Student: The target is the TupA-like ATPgrasp from Enterocloster clostridioformis.

Target sequence: MSINKIANAIKKPRKILLYLSRPLESVGCFDWISDEHWIPIRYWLRMGKFPDLKNPYTYTEKLQWLKLHNRNPLYTKLVDKYEVKKFVESRIGAEYVITTLGIWDSFEDINFDSLPNQFVLKTTHDSGGIVICKDKSKFDMENARKVLSRSLKHNYYLRTGREWPYKNVKPRIMAEKYMEDTGTRELRDYKFFTFGGGGVQSIICCF

Starting nanobody: QVQLQESGGGLVQAGGSLRLSCAASGNISSIYNMGWYRQAPGKEREFVAAIYRNGYINYADSVKGRFTISRDNAKNTVYLQMNSLKPEDTAVYYCASDPGRYWGQGTQVTVSS

Folding the sequences together gives this model.
């Protein structure tokens, strides 16, 4: 048996655990584990070593440290798709932000009568919950209910490695005006990483 | 908390006009739209018109071309100018604001033939 086969066999238990951990994490099997315990275990599964969270040195170690120690509540506002629009409006004016037609806690709360013929529904906390309506008379209500209700139940924070800004984003459904011009930009998150004090900063740039 | 106060309802003959007002008070900086809904006896409350913070306006098809919504930001007041009124416009008209969906007390509009 070659040295490479022995090395692969020794690594196989960790790689098997990594492979199994991803679907188990996605269904919530590790939700009960605190951030302080899960973040190092998750890092070990991916990197083969535990992070030094007392004196983080590598870029990836510093990112884990930030999840535990850089918990500015402003960041939660900036990653919420509804709240960030208010922030952008305050900086550059309401005419440059896509019109918010409504916001609701559940699909059943949506007042479709008040919506124009064209609109976009999206969840505020998750990237996967989006439904576009180009014609209300042809709108598939049951598909929209399934997509948006599934997204509302999806915990982005617990599924994406405990990135703290997402922990307290309130799951909501937002309606926006449909923009026919494909050159019109949605709001986007831009993140700059700073390493002098071990901080992660999110900067949002839209248009 | 947002408080909404409607005024301007009354009795009017078919073909006539009426202007409703809705004054907002409280946490008005949080409001992203204000609008009007109406409820006829025995019917569900229905959307009439809304005006949004950025100036976008949406009308129900049944009132488009007859009703005009407008806003006076200095008074935090939204108006509904109702022209060419029909008996089927008879209803209690409610002002509403979002988010949080706050309602006014309602004002009666009666259109006689």
């Amino acid at each position: 048996m070659s040295i490479n086969k022995i090395a692969n066999a020794i690594k196989k238990p960790r790689k098997i655990l990594l492979y199994l951990s991803r679907p188990l994490e996605s269904v919530g099997c590790f939700d009960w584990i605190s951030d302080e315990h899960w973040i190092p275990i998750r890092y070990w599964l991916r990197m083969g070593k535990f992070p030094d969270l007392k004196n983080p040195y590598t870029y990836t170690e510093k990112l884990q440290w930030l999840k535990l120690h850089n918990r500015n509540p402003l960041y939660t506002k900036l990653v919420d798709k509804y709240e960030v629009k208010k922030f952008v409006e305050s900086r550059i004016g309401a005419e440059y932000v896509i019109t918010t037609l409504g916001i609701w806690d559940s699909f059943e709360d949506i007042n479709f009568d008040s919506l124009p013929n064209q609109f976009v529904l999206k969840t505020t906390h998750d990237s996967g919950g989006i439904v576009i309506c180009k014609d209300k008379s042809k709108f598939d209500m049951e598909n929209a209910r399934k997509v948006l209700s599934r997204s509302l139940k999806h915990n982005y924070y617990l599924r994406t490695g405990r990135e703290w800004p997402y922990k307290n984003v309130k799951p909501r459904i937002m309606a926006e005006k449909y923009m026919e011009d494909t050159g019109t930009r949605e709001l986007r998150d831009y993140k700059f990483f700073t390493f002098g004090g071990g901080g992660v900063q999110s900067i949002i740039c839209c248009f | 908390q947002v408080q909404l106060q409607e005024s301007g309802g009354g009795l009017v003959q078919a073909g006539g006009s009426l202007r409703l007002s809705c004054a907002a008070s409280g946490n008005i900086s949080s409001i992203y739209n204000m609008g009007w809904y109406r409820q006829a006896p025995g019917k569900e409350r229905e959307f009439v018109a809304a005006i949004y913070r950025n100036g976008y306006i949406n009308y129900a098809d049944s009132v488009k071309g007859r009703f005009t919504i407008s806003r006076d930001n200095a008074k935090n007041t939204v108006y509904l100018q109702m022209n060419s009124l029909k008996p089927e416009d008879t209803a209690v008209y409610y002002c509403a604001s979002d988010p949080g969906r706050y309602w006014g007390q309602g004002t009666q509009v009666t259109v006689s033939s």

Tutor: Every structure and binding outcome here is a computer prediction, not a measurement.

Student: Quick sanity check on Y52H, numbering each chain sequentially: predicted gain, loss, or wash?

Tutor: A large predicted loss. The binder's Y52, in CDR2, rests against the target's T99, T100 and L101. With histidine there, the mutant has no reliable docked position. Perhaps the smaller, more polar ring cannot cover that stretch.

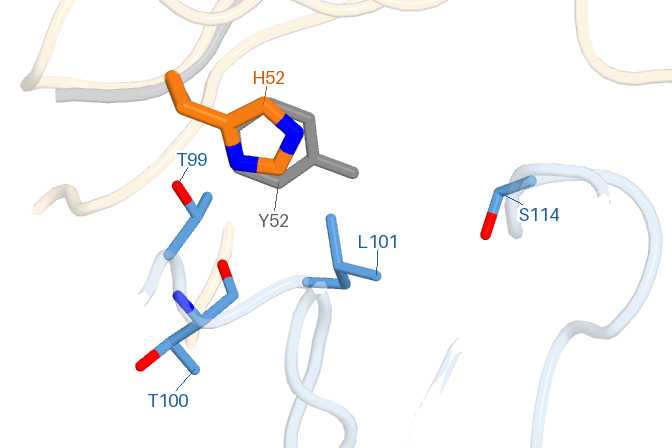
Y52H overlaid on the earlier pose, with the old side chain gray, the new one orange, and target residues T99, T100, L101 and S114 blue. Dashes in these pictures mark polar contacts in a single prediction; some don't hold up in repeat predictions, and the text doesn't count them.

Student: Does P99L weaken or strengthen the modelled grip?

Tutor: It weakens the modelled grip greatly. The binder's P99, in CDR3, only grazes the target's Y82 and I103, yet leucine leaves the docking uncertain. Such light contacts don't explain the loss; proline's rigid backbone may be shaping the loop.

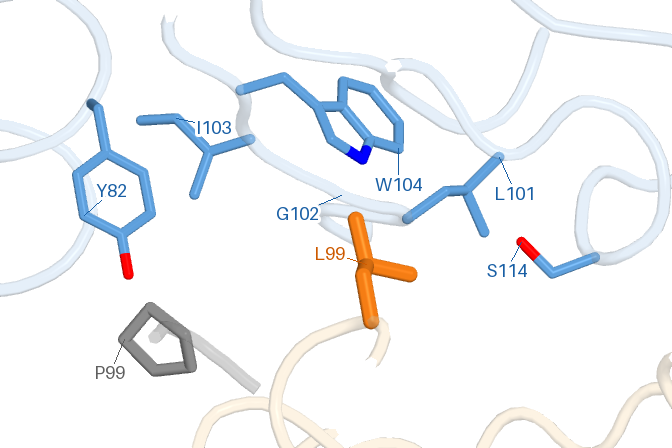
P99L overlaid on the earlier pose, near target residues Y82, G102, I103 and W104.

Student: What happens to predicted affinity with Y32R?

Tutor: It falls sharply. The binder's Y32, in CDR1, lies against the target's Y82, G102 and I103 and hydrogen-bonds to the I103 backbone. Arginine yields no convincing complex. A flexible, charged chain is probably a poor substitute for a flat ring on this largely nonpolar patch.

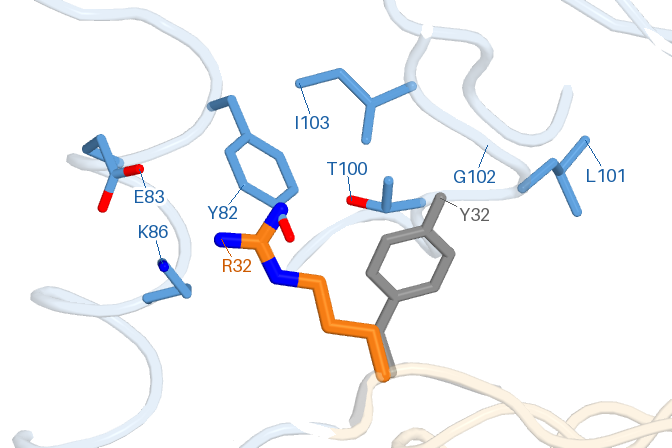
Y32R overlaid on the earlier pose, near target residues Y82, E83, K86, G102 and I103.

Student: Relative to the current lead, still the starting design, is the P99R mutant predicted to be tighter or looser?

Tutor: Much looser. Proline's glancing contact with the target's Y82 and I103 gives way to an unresolved binding position. A charged replacement fares as badly as a greasy one, which suggests a need for proline's shape or compactness.

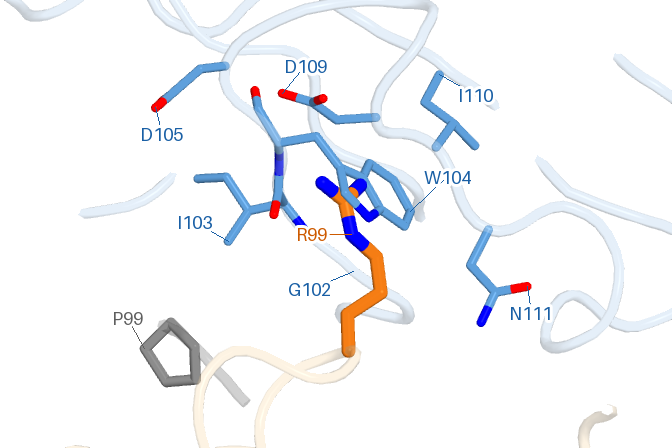
P99R overlaid on the earlier pose, near target residues I103, W104, D105 and D109.

Student: Would N58Q be expected to make a weaker binder?

Tutor: Yes, a weaker one. The binder's N58, in CDR2, hydrogen-bonds to the backbone of the target's S114 and leans on P116. Glutamine keeps the amide, but the mutant cannot be placed with confidence. Its extra carbon may carry the amide past its partner.

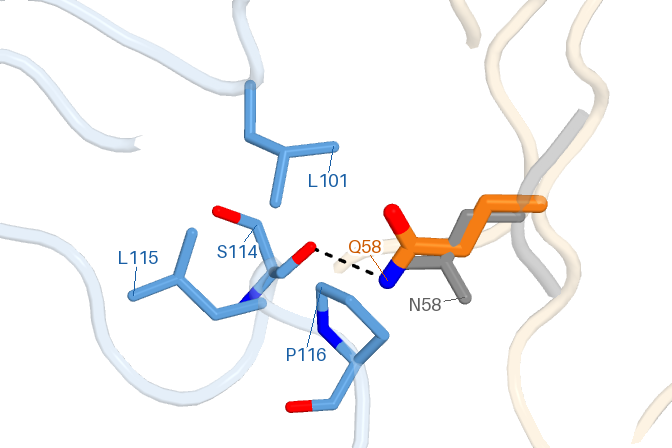
N58Q with target residues L101, S114, L115 and P116.

Student: Is the Y56F mutant worse at binding than the current lead?

Tutor: No, it is predicted to be better, and it becomes the current lead. The binder's Y56, in CDR2, contacts the target's T99, L101 and K177. Phenylalanine keeps these and adds P116. Dropping the hydroxyl plausibly lets the ring settle against the nonpolar leucine and proline.

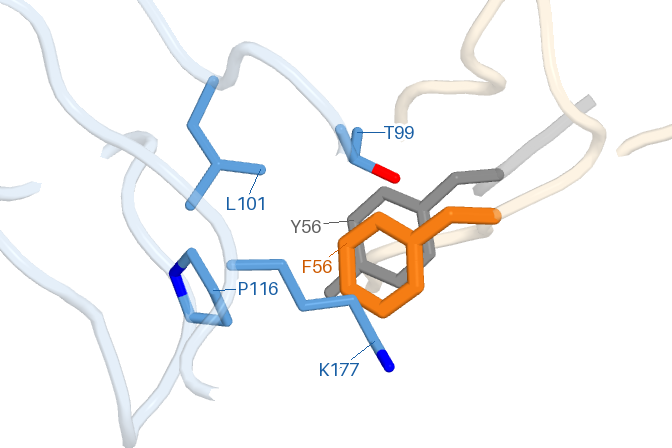
Y56F with target residues T99, L101, P116 and K177.

Student: Quick check on Y32F: gain, loss, or wash?

Tutor: A predicted gain, so it joins Y56F in the current lead. Before and after this swap, the ring sits against the target's Y82, T100, G102 and I103. The hydrogen bond to the I103 backbone disappears, while the binder's framework Y37 regains one to the target's N111 that the starting design also makes. The ring seems to matter more here than the hydroxyl, which can be costly to pull out of water.

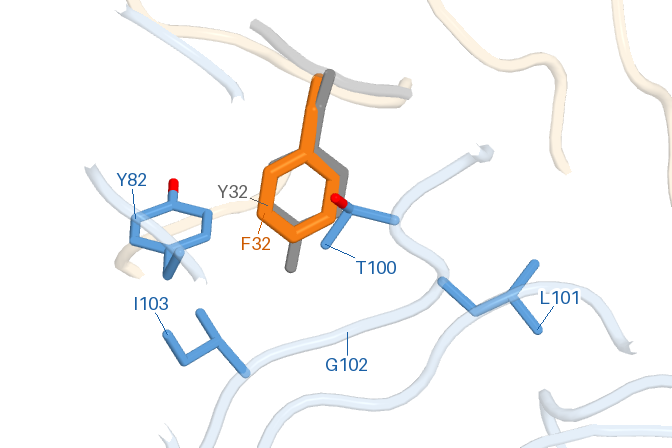
Y32F with target residues Y82, T100, L101, G102 and I103.

Student: Does P99Y weaken or strengthen the binder's hold?

Tutor: The predicted hold is far weaker. Where proline brushes the target's Y82 and I103, tyrosine gives no dependable arrangement of the two proteins. An aromatic ring evidently offers no remedy, again pointing to loop shape or limited room.

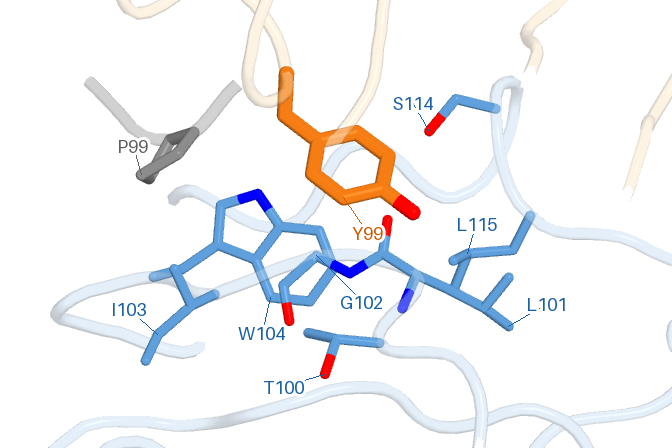
P99Y overlaid on the earlier pose, near target residues L101, G102, I103 and W104.

Student: What happens to affinity when G100W is introduced?

Tutor: Computed affinity falls steeply. The binder's G100, in CDR3, has no consistent contact with the target, and the tryptophan mutant finds no clear docking position. Lost contacts cannot account for that. Glycine may allow a backbone turn that tryptophan resists, or the large ring may not fit.

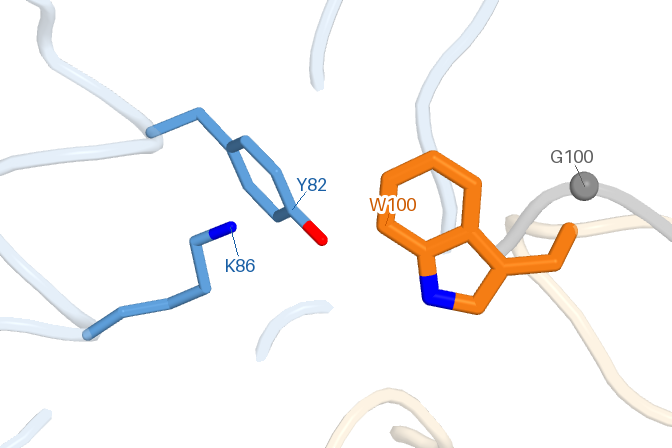
G100W overlaid on the earlier pose, near target residues Y82 and K86.

Student: Against the current lead, is the Y52L mutant tighter or looser?

Tutor: Far looser, by prediction. In the current lead, Y52 covers the target's T99, T100 and L101 and also hydrogen-bonds to the L101 backbone. Leucine leaves the complex poorly defined. It has neither ring nor hydroxyl, so hydrophobicity alone appears insufficient.

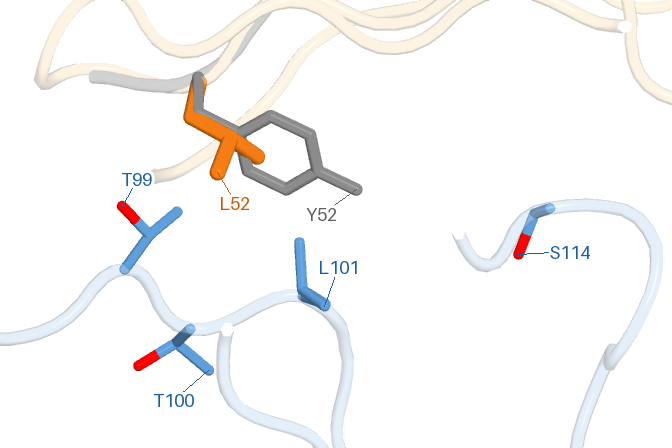
Y52L overlaid on the earlier pose, near target residues T99, T100, L101 and S114.

Student: I wonder whether N54Q makes this a weaker binder.

Tutor: Not weaker; predicted to be much stronger, in fact. The binder's N54, in CDR2, touches the target's A94 and T99 and hydrogen-bonds to T99. Glutamine touches both but bonds to the backbone of the target's V97 instead, probably thanks to its longer reach. Elsewhere, the binder's F32 picks up the target's L101, while Y52 loses its bond to that residue's backbone. The current lead now carries Y32F/N54Q/Y56F.

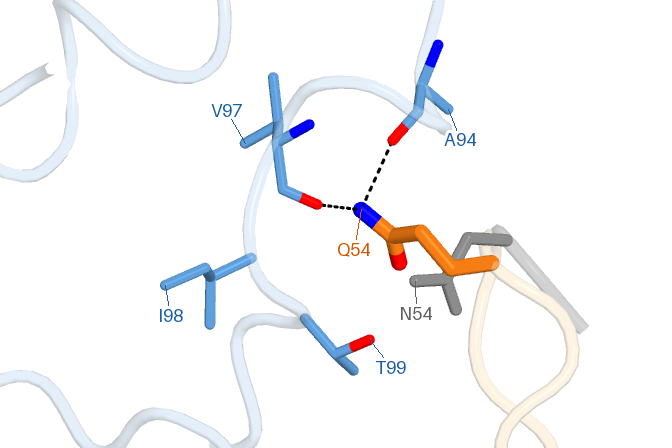
N54Q with target residues A94, V97, I98 and T99.

Student: Is the N58Y mutant worse at binding than the current lead?

Tutor: Yes, it is predicted to be much worse. Tyrosine spreads over the target's S114, L115 and P116, trading asparagine's bond to the S114 backbone for one to the L115 backbone. Meanwhile, the binder's F32 loses the target's L101, and Q54 loses its bond to the target's V97. Accommodating the ring may shift the binder at the expense of those contacts.

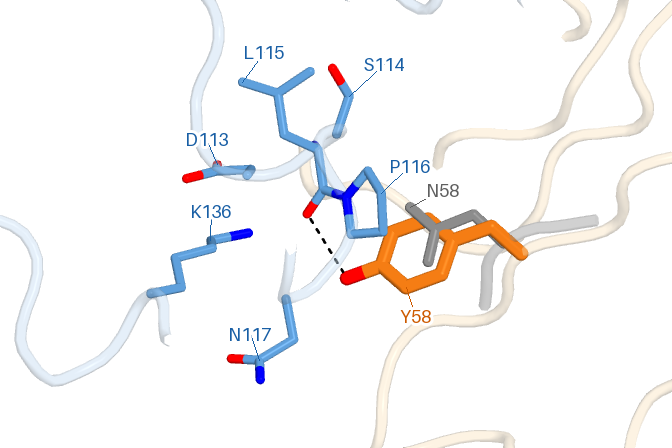
N58Y with target residues D113, S114, L115 and P116.

Student: And Y52F: gain, loss, or wash?

Tutor: A heavy predicted loss. Tyrosine spans the target's T99, T100 and L101, whereas phenylalanine keeps only L101. The binder's Q54 gains a hydrogen bond to the target's T99, but F32 loses touch with L101. The hydroxyl seems to help seat this ring, even though Y52 shows no hydrogen bond to the target in the current lead.

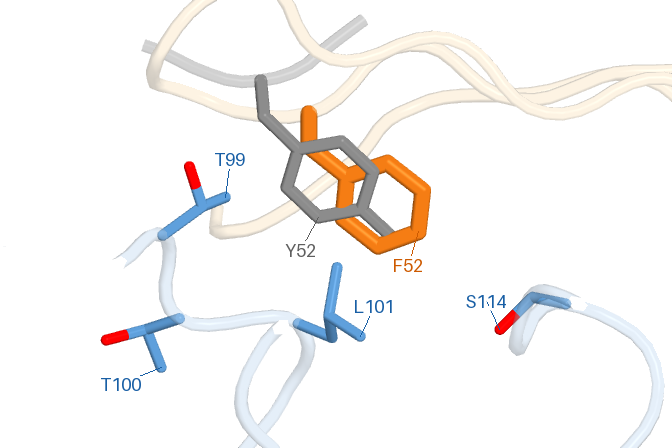
Y52F with target residues T99, T100, L101 and S114.

Student: Does N58M weaken or strengthen the grip?

Tutor: It greatly weakens the modelled grip. Methionine lies along the target's S114, L115 and P116 but lacks asparagine's bond to the S114 backbone. The binder's Y52 recovers its bond to the target's L101 backbone, yet F32 parts from L101 and Q54 loses its bond to the target's V97. Tyrosine at position 58 causes those same losses, suggesting that extra bulk here disturbs the wider fit.

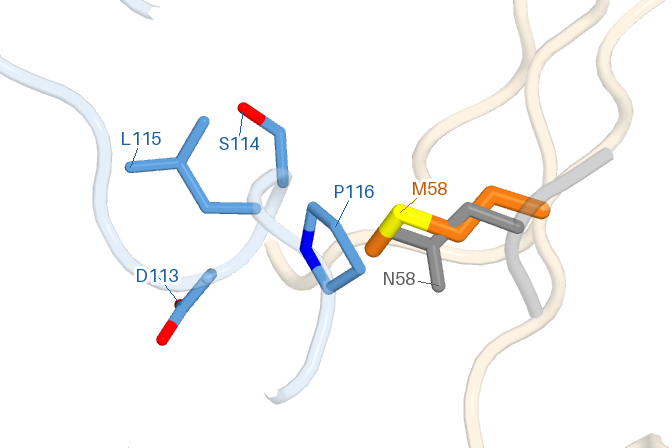
N58M with target residues D113, S114, L115 and P116.

Student: What happens to affinity with F56L?

Tutor: Predicted affinity drops a long way. The binder's F56 contacts the target's T99, L101, P116 and K177, while leucine just skims L101. Bridging those residues probably takes the breadth of an aromatic ring.

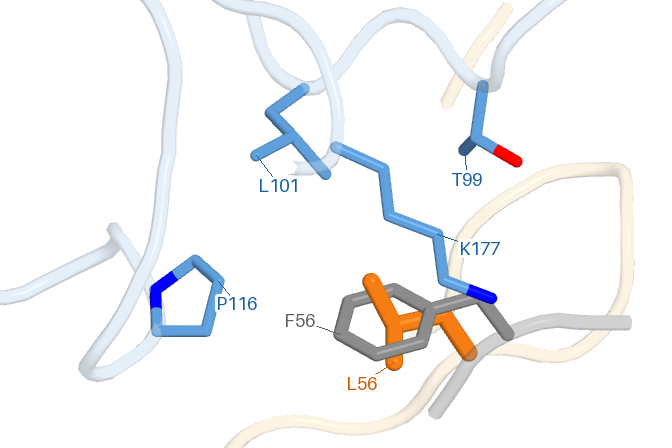
F56L with target residues T99, L101, P116 and K177.

Student: Which design comes out best overall?

Tutor: The Y32F/N54Q/Y56F mutant. It is predicted to bind far better than the starting design, and its interface is modelled with confidence.

Final sequence: QVQLQESGGGLVQAGGSLRLSCAASGNISSIFNMGWYRQAPGKEREFVAAIYRQGFINYADSVKGRFTISRDNAKNTVYLQMNSLKPEDTAVYYCASDPGRYWGQGTQVTVSS

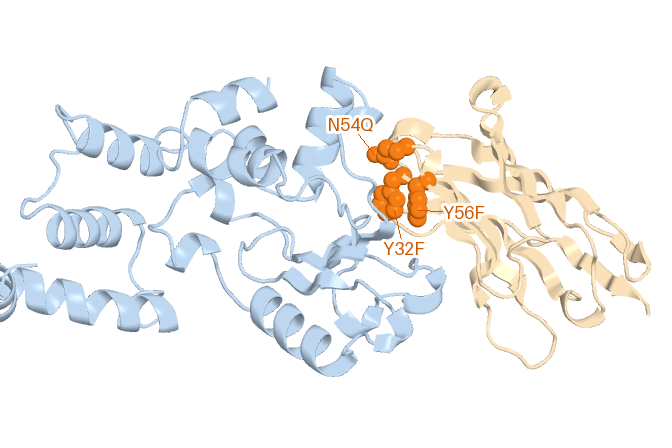
The whole final complex, with the target pale blue, the binder pale orange, and the Y32F/N54Q/Y56F side chains as orange spheres.

Student: So what does this target want from a binder?

Tutor: The predictions favor aromatic rings along the target's stretch from T99 to I103. At binder positions 32 and 56, phenylalanine does better than tyrosine. Position 52 prefers tyrosine to histidine, leucine and even phenylalanine, so each hydroxyl has to be judged in its own setting.

Around those rings, they favor amides whose length suits the target's backbone: glutamine at binder position 54 to reach V97, and asparagine at 58 to meet S114. The binder's R53 also forms a salt bridge with the target's E89, while framework Y37 bonds to the target's N111 and framework F47 lies against its D113 and S114. No swap tests those positions, so their importance is inferred from contacts alone.

The predictions argue against arginine at binder position 32, leucine at 56 and longer side chains at 58, even ones that add local contacts. They also favor keeping P99 and G100 in CDR3, where contact with the target is minimal but every larger replacement tried does much worse.